The binder covers a patch of a Bacteroidota thioredoxin made mostly of a short helical stretch and nearby loops, where charged and polar side chains surround an exposed proline and phenylalanine. All structures and changes in binding described here come from computer prediction, with no laboratory measurement.

Target sequence: MDWFQGSPQELEDAVSGSPISAFYISTENCNVCNSLRPKIVEFFSEKFPDVHLTIFRSELYPRWSAQNSIFTAPVLLIFADGKEAMRFGRSISFSELEEKLDRLQELMG

Starting design, a 68-residue minibinder: SYRETAYRIHSIMADALIDVLEDALRRGNRAYFYRNAGYHRRFLESKRRGNLDALERLRRFILRHFLN

A model of the two together, with the target as the first chain:
């Protein structure tokens, strides 16, 4: 999974680019972010491959991050039909995330 | 160092946050500003050991708009 390299507009376009879109937001030199990132990547690739996952550093996209109230890292942000549906901080329960995503996918589709 | 990196990131994010909030107020979207006040307060508290100058800039901006 590669770090997002596009424009801020392309990042915003990704919000509505899939029925469900996920964003994992990190910062430079964040040990918790680095430890959690491979678990996030594995979780989506194995259990929710139809959910598009975008990974970026908040300080490289400061306006988008501020507009979306990203004040800490890490943050996992889930959009459904272009609207924020879920938000998780560093203490992610993957069983809770899976349950909520299963329900969201059923509702949408 | 980690401290220098955190200082820089806090400054970048504080400036971006002020810009976004100022833009919302300029467009008359005070509901957005008020709804996000709790996030701004938590940002200030979570960074108190970090960039004090950036935190003070954000605090002054928030107080100026809550006092008017």
């Amino acid at each position: 999974m590669d770090w997002f390299q596009g424009s801020p507009q392309e990042l915003e376009d990704a919000v509505s680019g899939s029925p469900i879109s996920a964003f994992y937001i990190s910062t430079e030199n964040c040990n918790v972010c680095n430890s959690l990132r491979p678990k996030i990547v594995e979780f989506f690739s194995e259990k929710f491959p139809d959910v598009h996952l975008t990974i970026f550093r908040s300080e490289l996209y400061p306006r988008w991050s501020a507009q979306n109230s990203i004040f800490t890292a890490p943050v996992l942000l889930i959009f459904a039909d272009g609207k924020e549906a879920m938000r998780f901080g560093r203490s992610i329960s993957f069983s809770e995330l899976e349950e909520k995503l299963d329900r969201l996918q059923e509702l949408m589709g | 160092s980690y401290r220098e990196t955190a200082y820089r990131i806090h400054s970048i994010m504080a400036d971006a946050l002020i810009d976004v909030l100022e833009d919302a107020l300029r467009r008359g979207n005070r509901a957005y500003f008020y709804r996000n006040a709790g996030y701004h307060r938590r940002f200030l508290e979570s960074k108190r050991r970090g960039n004090l100058d950036a935190l003070e800039r954000l605090r002054r901006f928030i107080l100026r708009h809550f006092l008017n």

In the starting model, binder helix 1 runs from target E28 and N29 across P62 to R63, while helix 2 lies against target Q67, S69 and F71. Each candidate is made from the working design, the best so far, and compared with it. Substitutions are always in the binder.

## Candidate 1

Problem: Binder R8, in helix 1, forms a salt bridge with target E28, and Y39, in helix 2, rests on target S69 and F71. What follows from R to K at position 8 with Y to L at position 39?

Solution: The candidate ranks lower, and its placement is uncertain. Lysine keeps the charge but has less reach, and leucine lacks a ring to lay against F71. Either could be responsible.

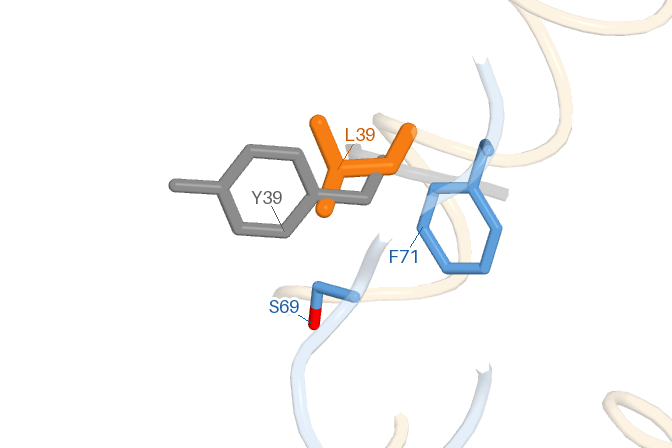
Y to L at position 39 beside target S69 and F71, with the old side chain gray, the new one orange and target residues blue. The close-ups each come from a single predicted structure, whose polar contacts are dashed; some don't hold up in repeat predictions, and the text doesn't count them.

## Candidate 2

Problem: What does R to E at position 8 do alone, at the salt bridge with target E28?

Solution: It is predicted to be very harmful, and no reliable pose emerges. The likely cause is that an attraction becomes a repulsion between acids.

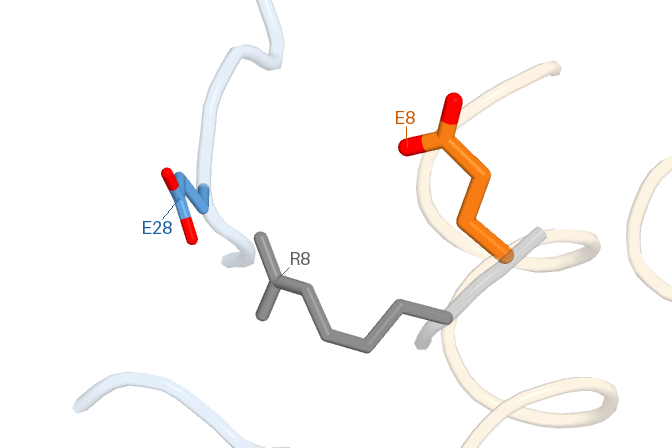
R to E at position 8 near target E28, laid onto the earlier pose.

## Candidate 3

Problem: Binder Y2, at the start of helix 1, lies against target N29, and R8 pairs with target E28. How does Y to H at position 2 fare with R to Y at position 8?

Solution: The pair ranks lower and cannot be placed with confidence. Tyrosine cannot form the salt bridge, a plausible cost, though the histidine may also contribute.

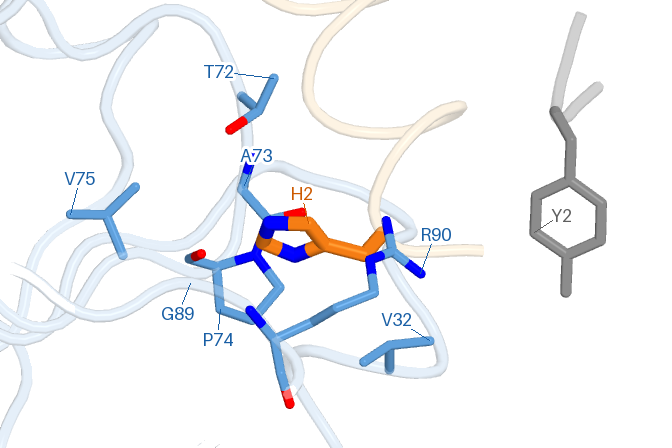
Y to H at position 2, laid onto the earlier pose, with target residues including V32, P74 and R90.

## Candidate 4

Problem: Binder I9, in helix 1, packs against target E28 and E59. Binder Y32, in helix 2, hydrogen-bonds to the backbone of target Q67. What comes of I to H at position 9 with Y to L at position 32?

Solution: This candidate ranks far lower, without a dependable pose. One site becomes more polar while the other loses its ring and hydroxyl, and this result cannot separate the effects.

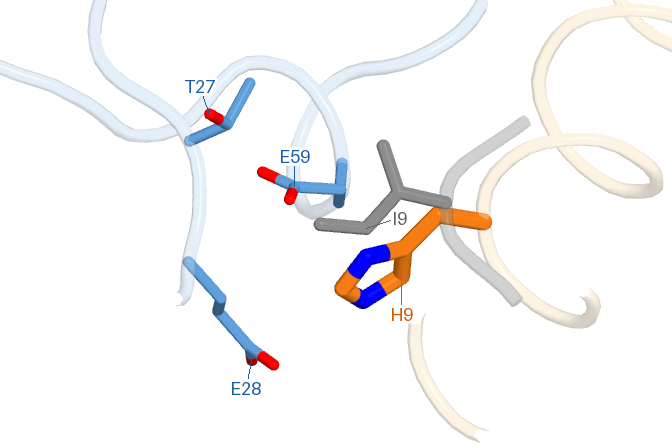
I to H at position 9 beside target T27, E28 and E59.

## Candidate 5

Problem: Y to F at position 32 removes only the hydroxyl that bonds to the backbone of target Q67. Does it help or harm?

Solution: It is predicted to be helpful, and this becomes the working design. F32 now packs against Q67. A hydrogen bond must repay the cost of stripping water from its partners, and the bare ring may simply be the better bargain here.

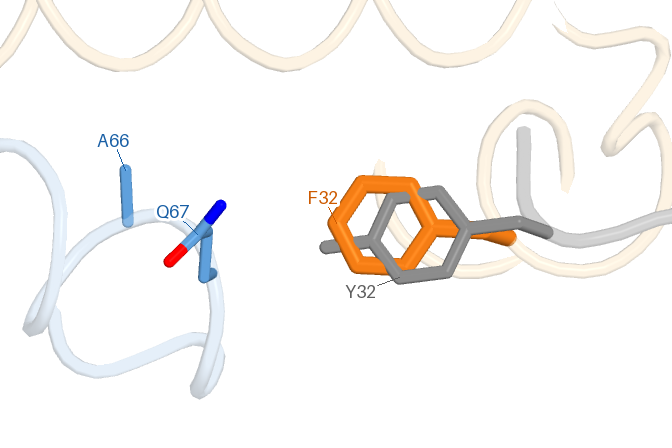
Y to F at position 32 beside target A66 and Q67.

## Candidate 6

Problem: In the working design, binder I9 leans on target E59. What does I to H at position 9 do by itself?

Solution: The candidate ranks lower. H9 only grazes target T27, S58 and E59, although binder M13 gains contact with target A66. A flat, polar ring probably fits this spot less well than branched, nonpolar isoleucine.

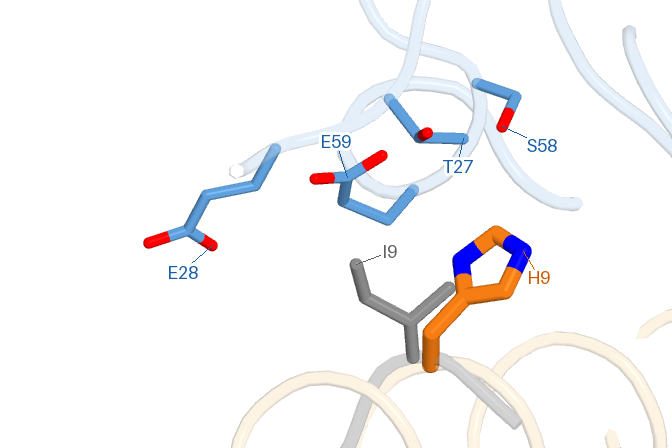
I to H at position 9 among target T27, E28, S58 and E59.

## Candidate 7

Problem: Binder Y2 now only brushes target N29. What is the effect of Y to F at position 2?

Solution: The substitution is predicted to be harmless, with about the same rank, and is not carried forward. F2 touches N29 just as lightly, so the hydroxyl seems to matter little at this edge.

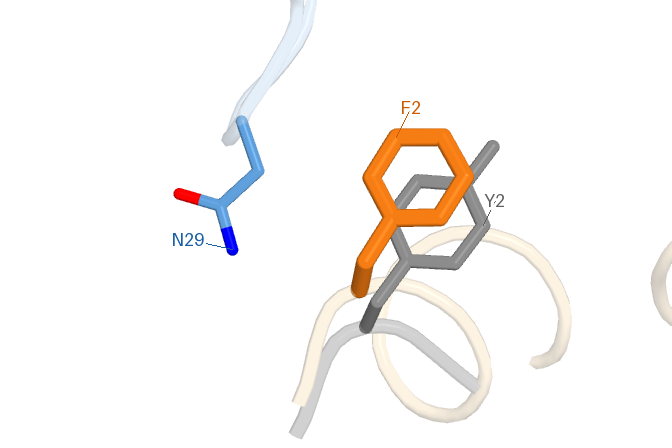
Y to F at position 2 near target N29.

## Candidate 8

Problem: Binder V20, in helix 1, sits against target R63, A66 and Q67. How does V to L at position 20 compare?

Solution: It ranks far lower, and the model cannot settle on a pose. Both residues are nonpolar, so shape is the likely issue: the longer leucine may hold the helices apart.

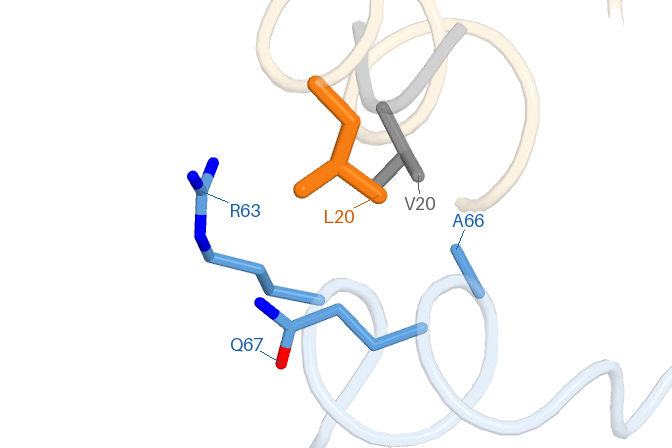
V to L at position 20 beside target R63, A66 and Q67.

## Candidate 9

Problem: In binder helix 1, A16 meets target P62 and L17 meets target F71. What results from A to L at position 16 with L to G at position 17?

Solution: Together they are predicted to be very harmful, leaving the docking uncertain. Leucine could crowd P62, while glycine gives up the F71 contact and tends to loosen helices. Neither can be singled out here.

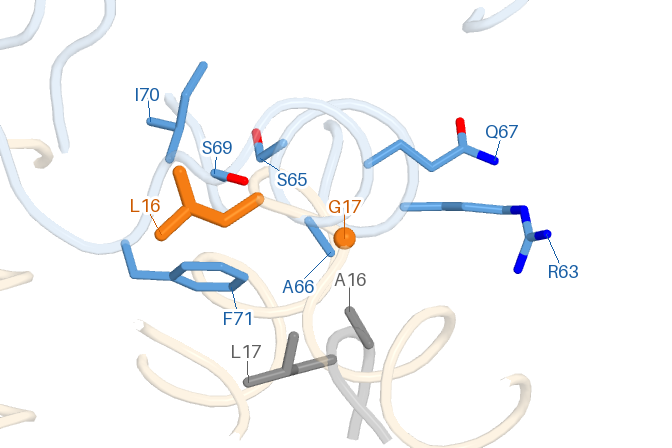
A to L at position 16 and L to G at position 17, laid onto the earlier pose, near target R63, A66 and F71.

## Candidate 10

Problem: Binder T5, in helix 1, touches target E28 and hydrogen-bonds to target N29, while R8 pairs with E28. What about T to Y at position 5 with R to E at position 8?

Solution: The candidate ranks far lower and has no trustworthy pose. The charge reversal was very harmful alone, so we learn only that tyrosine does not rescue it.

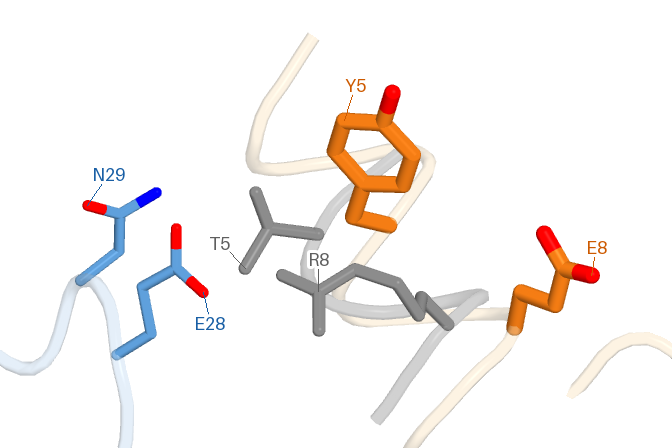
T to Y at position 5 and R to E at position 8, laid onto the earlier pose, near target E28 and N29.

## Candidate 11

Problem: The methyl group of binder A16 rests on target P62. What does A to S at position 16 do?

Solution: This small change is predicted to be very harmful, and the pose becomes unreliable. Serine probably buries a hydroxyl against the nonpolar proline ring, and it also favors helices less than alanine does.

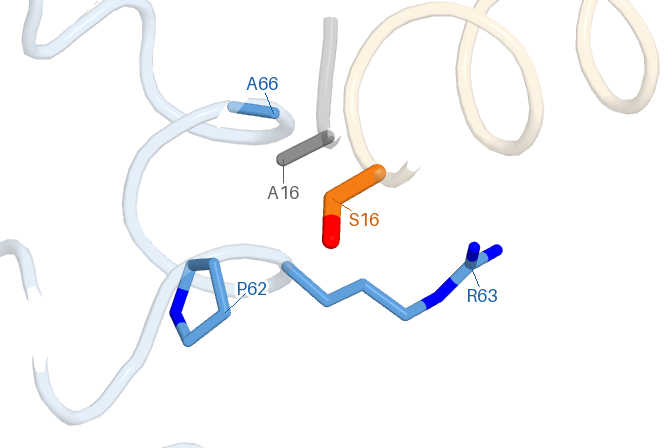
A to S at position 16 beside target P62, R63 and A66.

## Candidate 12

Problem: Binder F32 packs against target Q67, while R49, in a binder loop, has no lasting target contact. Where does F to Y at position 32 with R to E at position 49 rank?

Solution: It ranks lower. Y32 hydrogen-bonds to the backbone of target A66 and Q67, binder H40 gains contact with target F71, and E49 stays off the target. This agrees with the preference for phenylalanine in candidate 5, though E49 may share the blame.

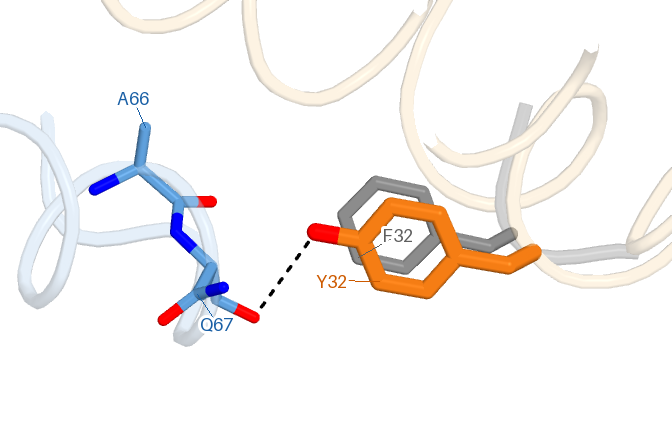
F to Y at position 32 beside target A66 and Q67.

## Candidate 13

Problem: Binder I9 contacts target E59, and A16 contacts target P62. What happens with I to V at position 9 and A to S at position 16?

Solution: The pair ranks far lower, with no clear placement. The serine alone was enough for such a drop, so the effect of the shorter valine remains unknown.

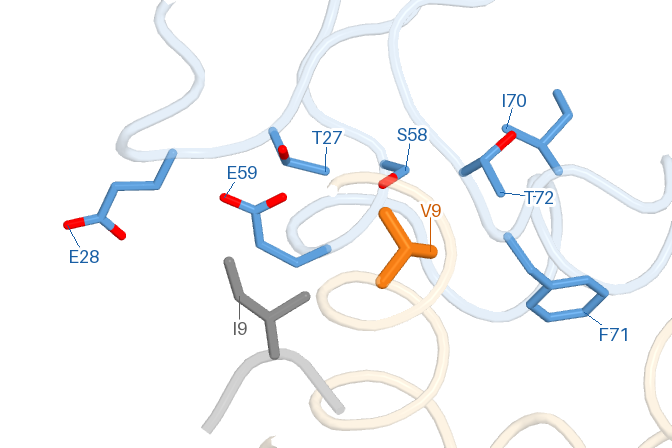
I to V at position 9, laid onto the earlier pose, with target residues including T27, E28 and E59.

## Candidate 14

Problem: Binder H40, in helix 2, makes no consistent target contact in the working design. What does H to F at position 40 bring?

Solution: The candidate ranks far higher and becomes the working design. F40 packs against target F71, joining binder L17, Y39 and F43. Binder I9 also gains contact with target T27, and M13 and L17 with target A66. The nonpolar ring likely fills out a hydrophobic cradle for F71 and helps helix 1 seat more closely.

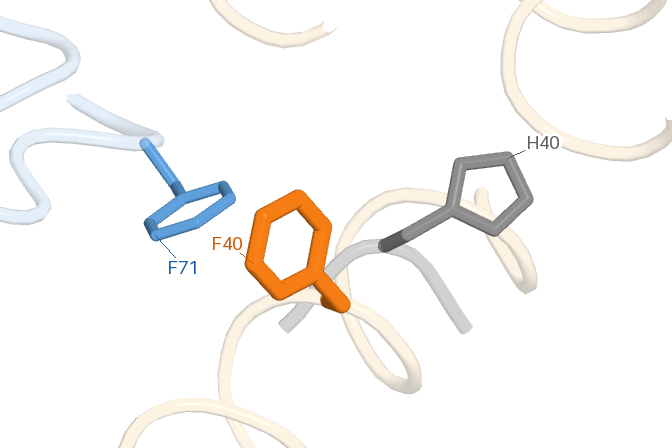
H to F at position 40 beside target F71.

## Candidate 15

Problem: Binder A16 still lies against target P62. How does A to L at position 16 fare alone?

Solution: It is predicted to be very harmful, and no convincing pose is found. Taken with the serine result, this suggests a tight spot that needs a side chain both small and nonpolar.

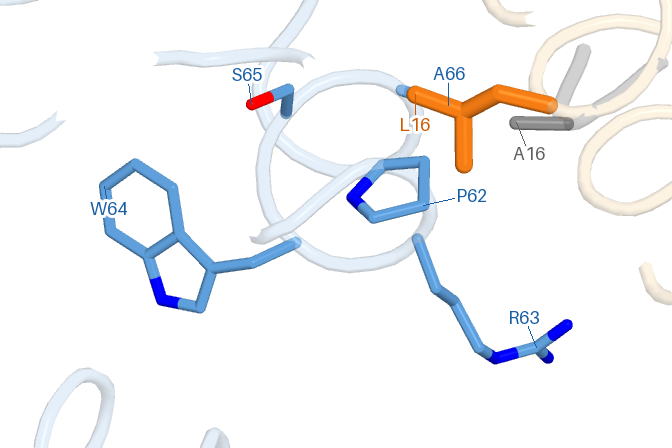
A to L at position 16, laid onto the earlier pose, near target P62, R63 and A66.

## Candidate 16

Problem: Binder F32 lies against target Q67. What is the effect of F to L at position 32?

Solution: The candidate ranks far lower, and L32 hardly reaches Q67. Being nonpolar is apparently not enough. The position seems to need the length and flat face of a ring, preferably without tyrosine's hydroxyl.

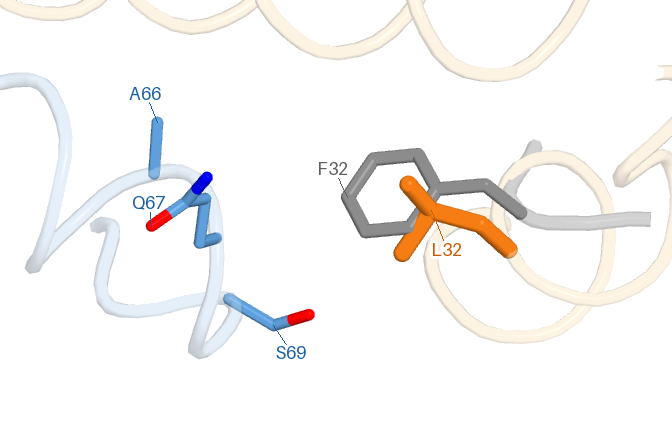
F to L at position 32 near target A66, Q67 and S69.

## Candidate 17

Problem: Neither binder A24, in helix 1, nor D53, in helix 3, keeps contact with the target. What comes of A to V at position 24 with D to E at position 53?

Solution: The pair is predicted to be helpful and is carried into the working design. Both new residues remain off the interface, yet binder M13 gains contact with target F71, and Y39 with target R87. A shift within the binder's fold is possible, but the contacts do not show the cause or which substitution matters.

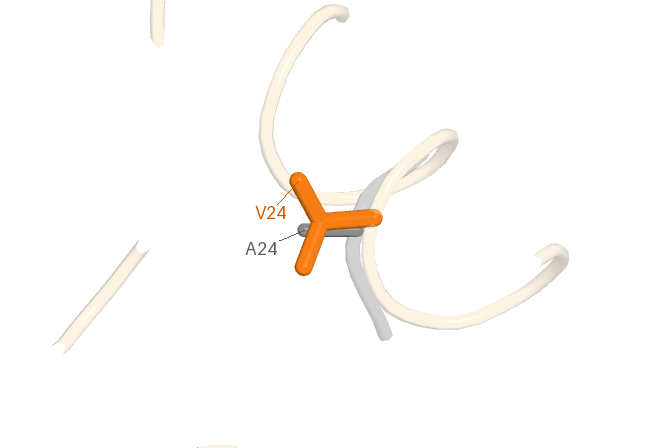
A to V at position 24, with no target residue close enough to draw.

## Candidate 18

Problem: Binder D19, in helix 1, makes only glancing contact with target R63. What does D to E at position 19 do?

Solution: It ranks far lower, and confidence in the pose is lost. The charge is unchanged and the side chain only a little longer, so the contacts leave this large effect unexplained.

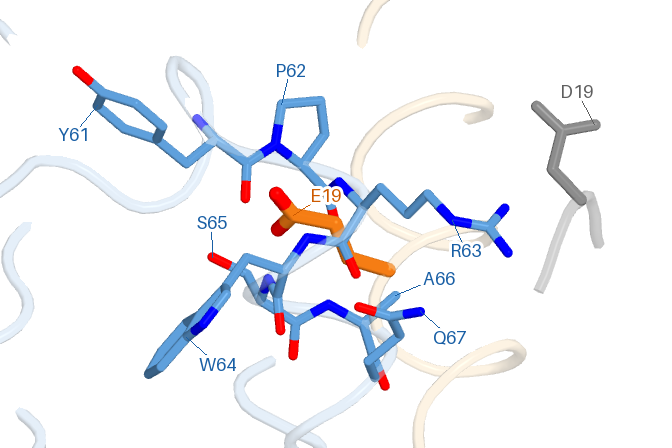
D to E at position 19, laid onto the earlier pose, near target P62, R63 and Q67.

## Candidate 19

Problem: The binder's own N29 lies in a loop, without regular target contact. How does N to D at position 29 compare?

Solution: It is predicted to be harmful. D29 also stays clear of the target, but binder M13 loses its contact with target F71. The added charge may disturb the loop and the helices it joins, though nothing shows this directly.

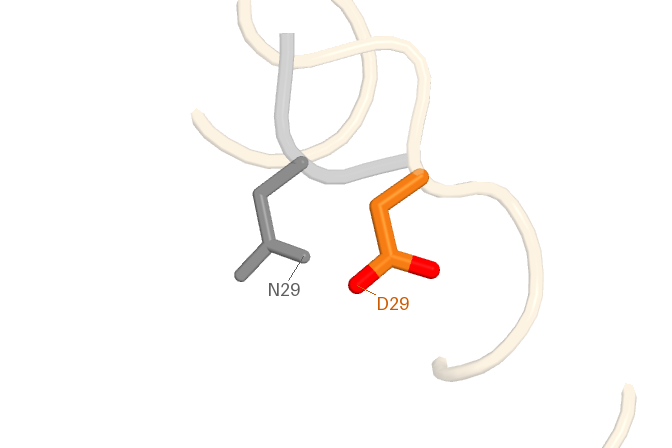
N to D at position 29, with no target residue close enough to draw.

## What the target wants

The best design is candidate 17, which ranks far higher than the start and has a confidently predicted interface. It carries A to V at position 24, Y to F at position 32, H to F at position 40 and D to E at position 53.

Final design: SYRETAYRIHSIMADALIDVLEDVLRRGNRAFFYRNAGYFRRFLESKRRGNLEALERLRRFILRHFLN

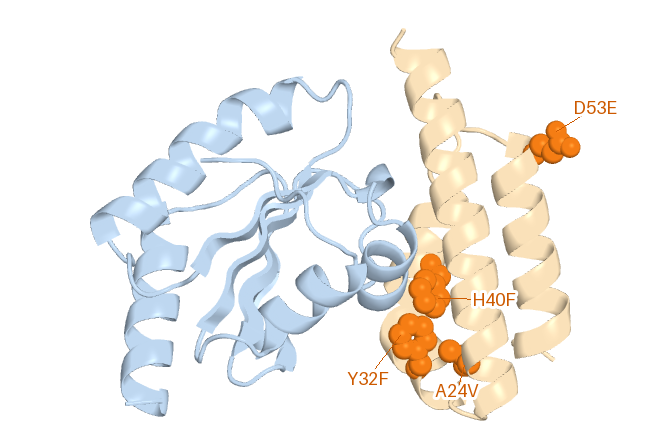
The final complex, with the target pale blue, the binder pale orange and side chains that differ from the start as orange spheres.

The predictions favor surrounding target F71 with nonpolar and aromatic side chains: binder M13, L17, Y39, F43 and F40, whose introduction gave the one large gain. Against target Q67, they favor phenylalanine at position 32 over tyrosine or leucine.

Along helix 1, they favor a close fit: isoleucine at position 9 by target T27 and E59, alanine at 16 against target P62, and valine at 20 by target R63 and Q67. Arginine at 8 is the preferred partner for target E28. Binder T5 on target E28 and N29, I12 on P62, the D23 salt bridge to R63 and the N36 hydrogen bond to S69 complete the modelled interface, though none is tested alone.

The predictions argue against an acid at position 8, histidine at 9, added bulk at 16 or 20, and a hydroxyl at 16. They also favor keeping binder D19 and N29, where even conservative substitutions with little or no target contact rank lower.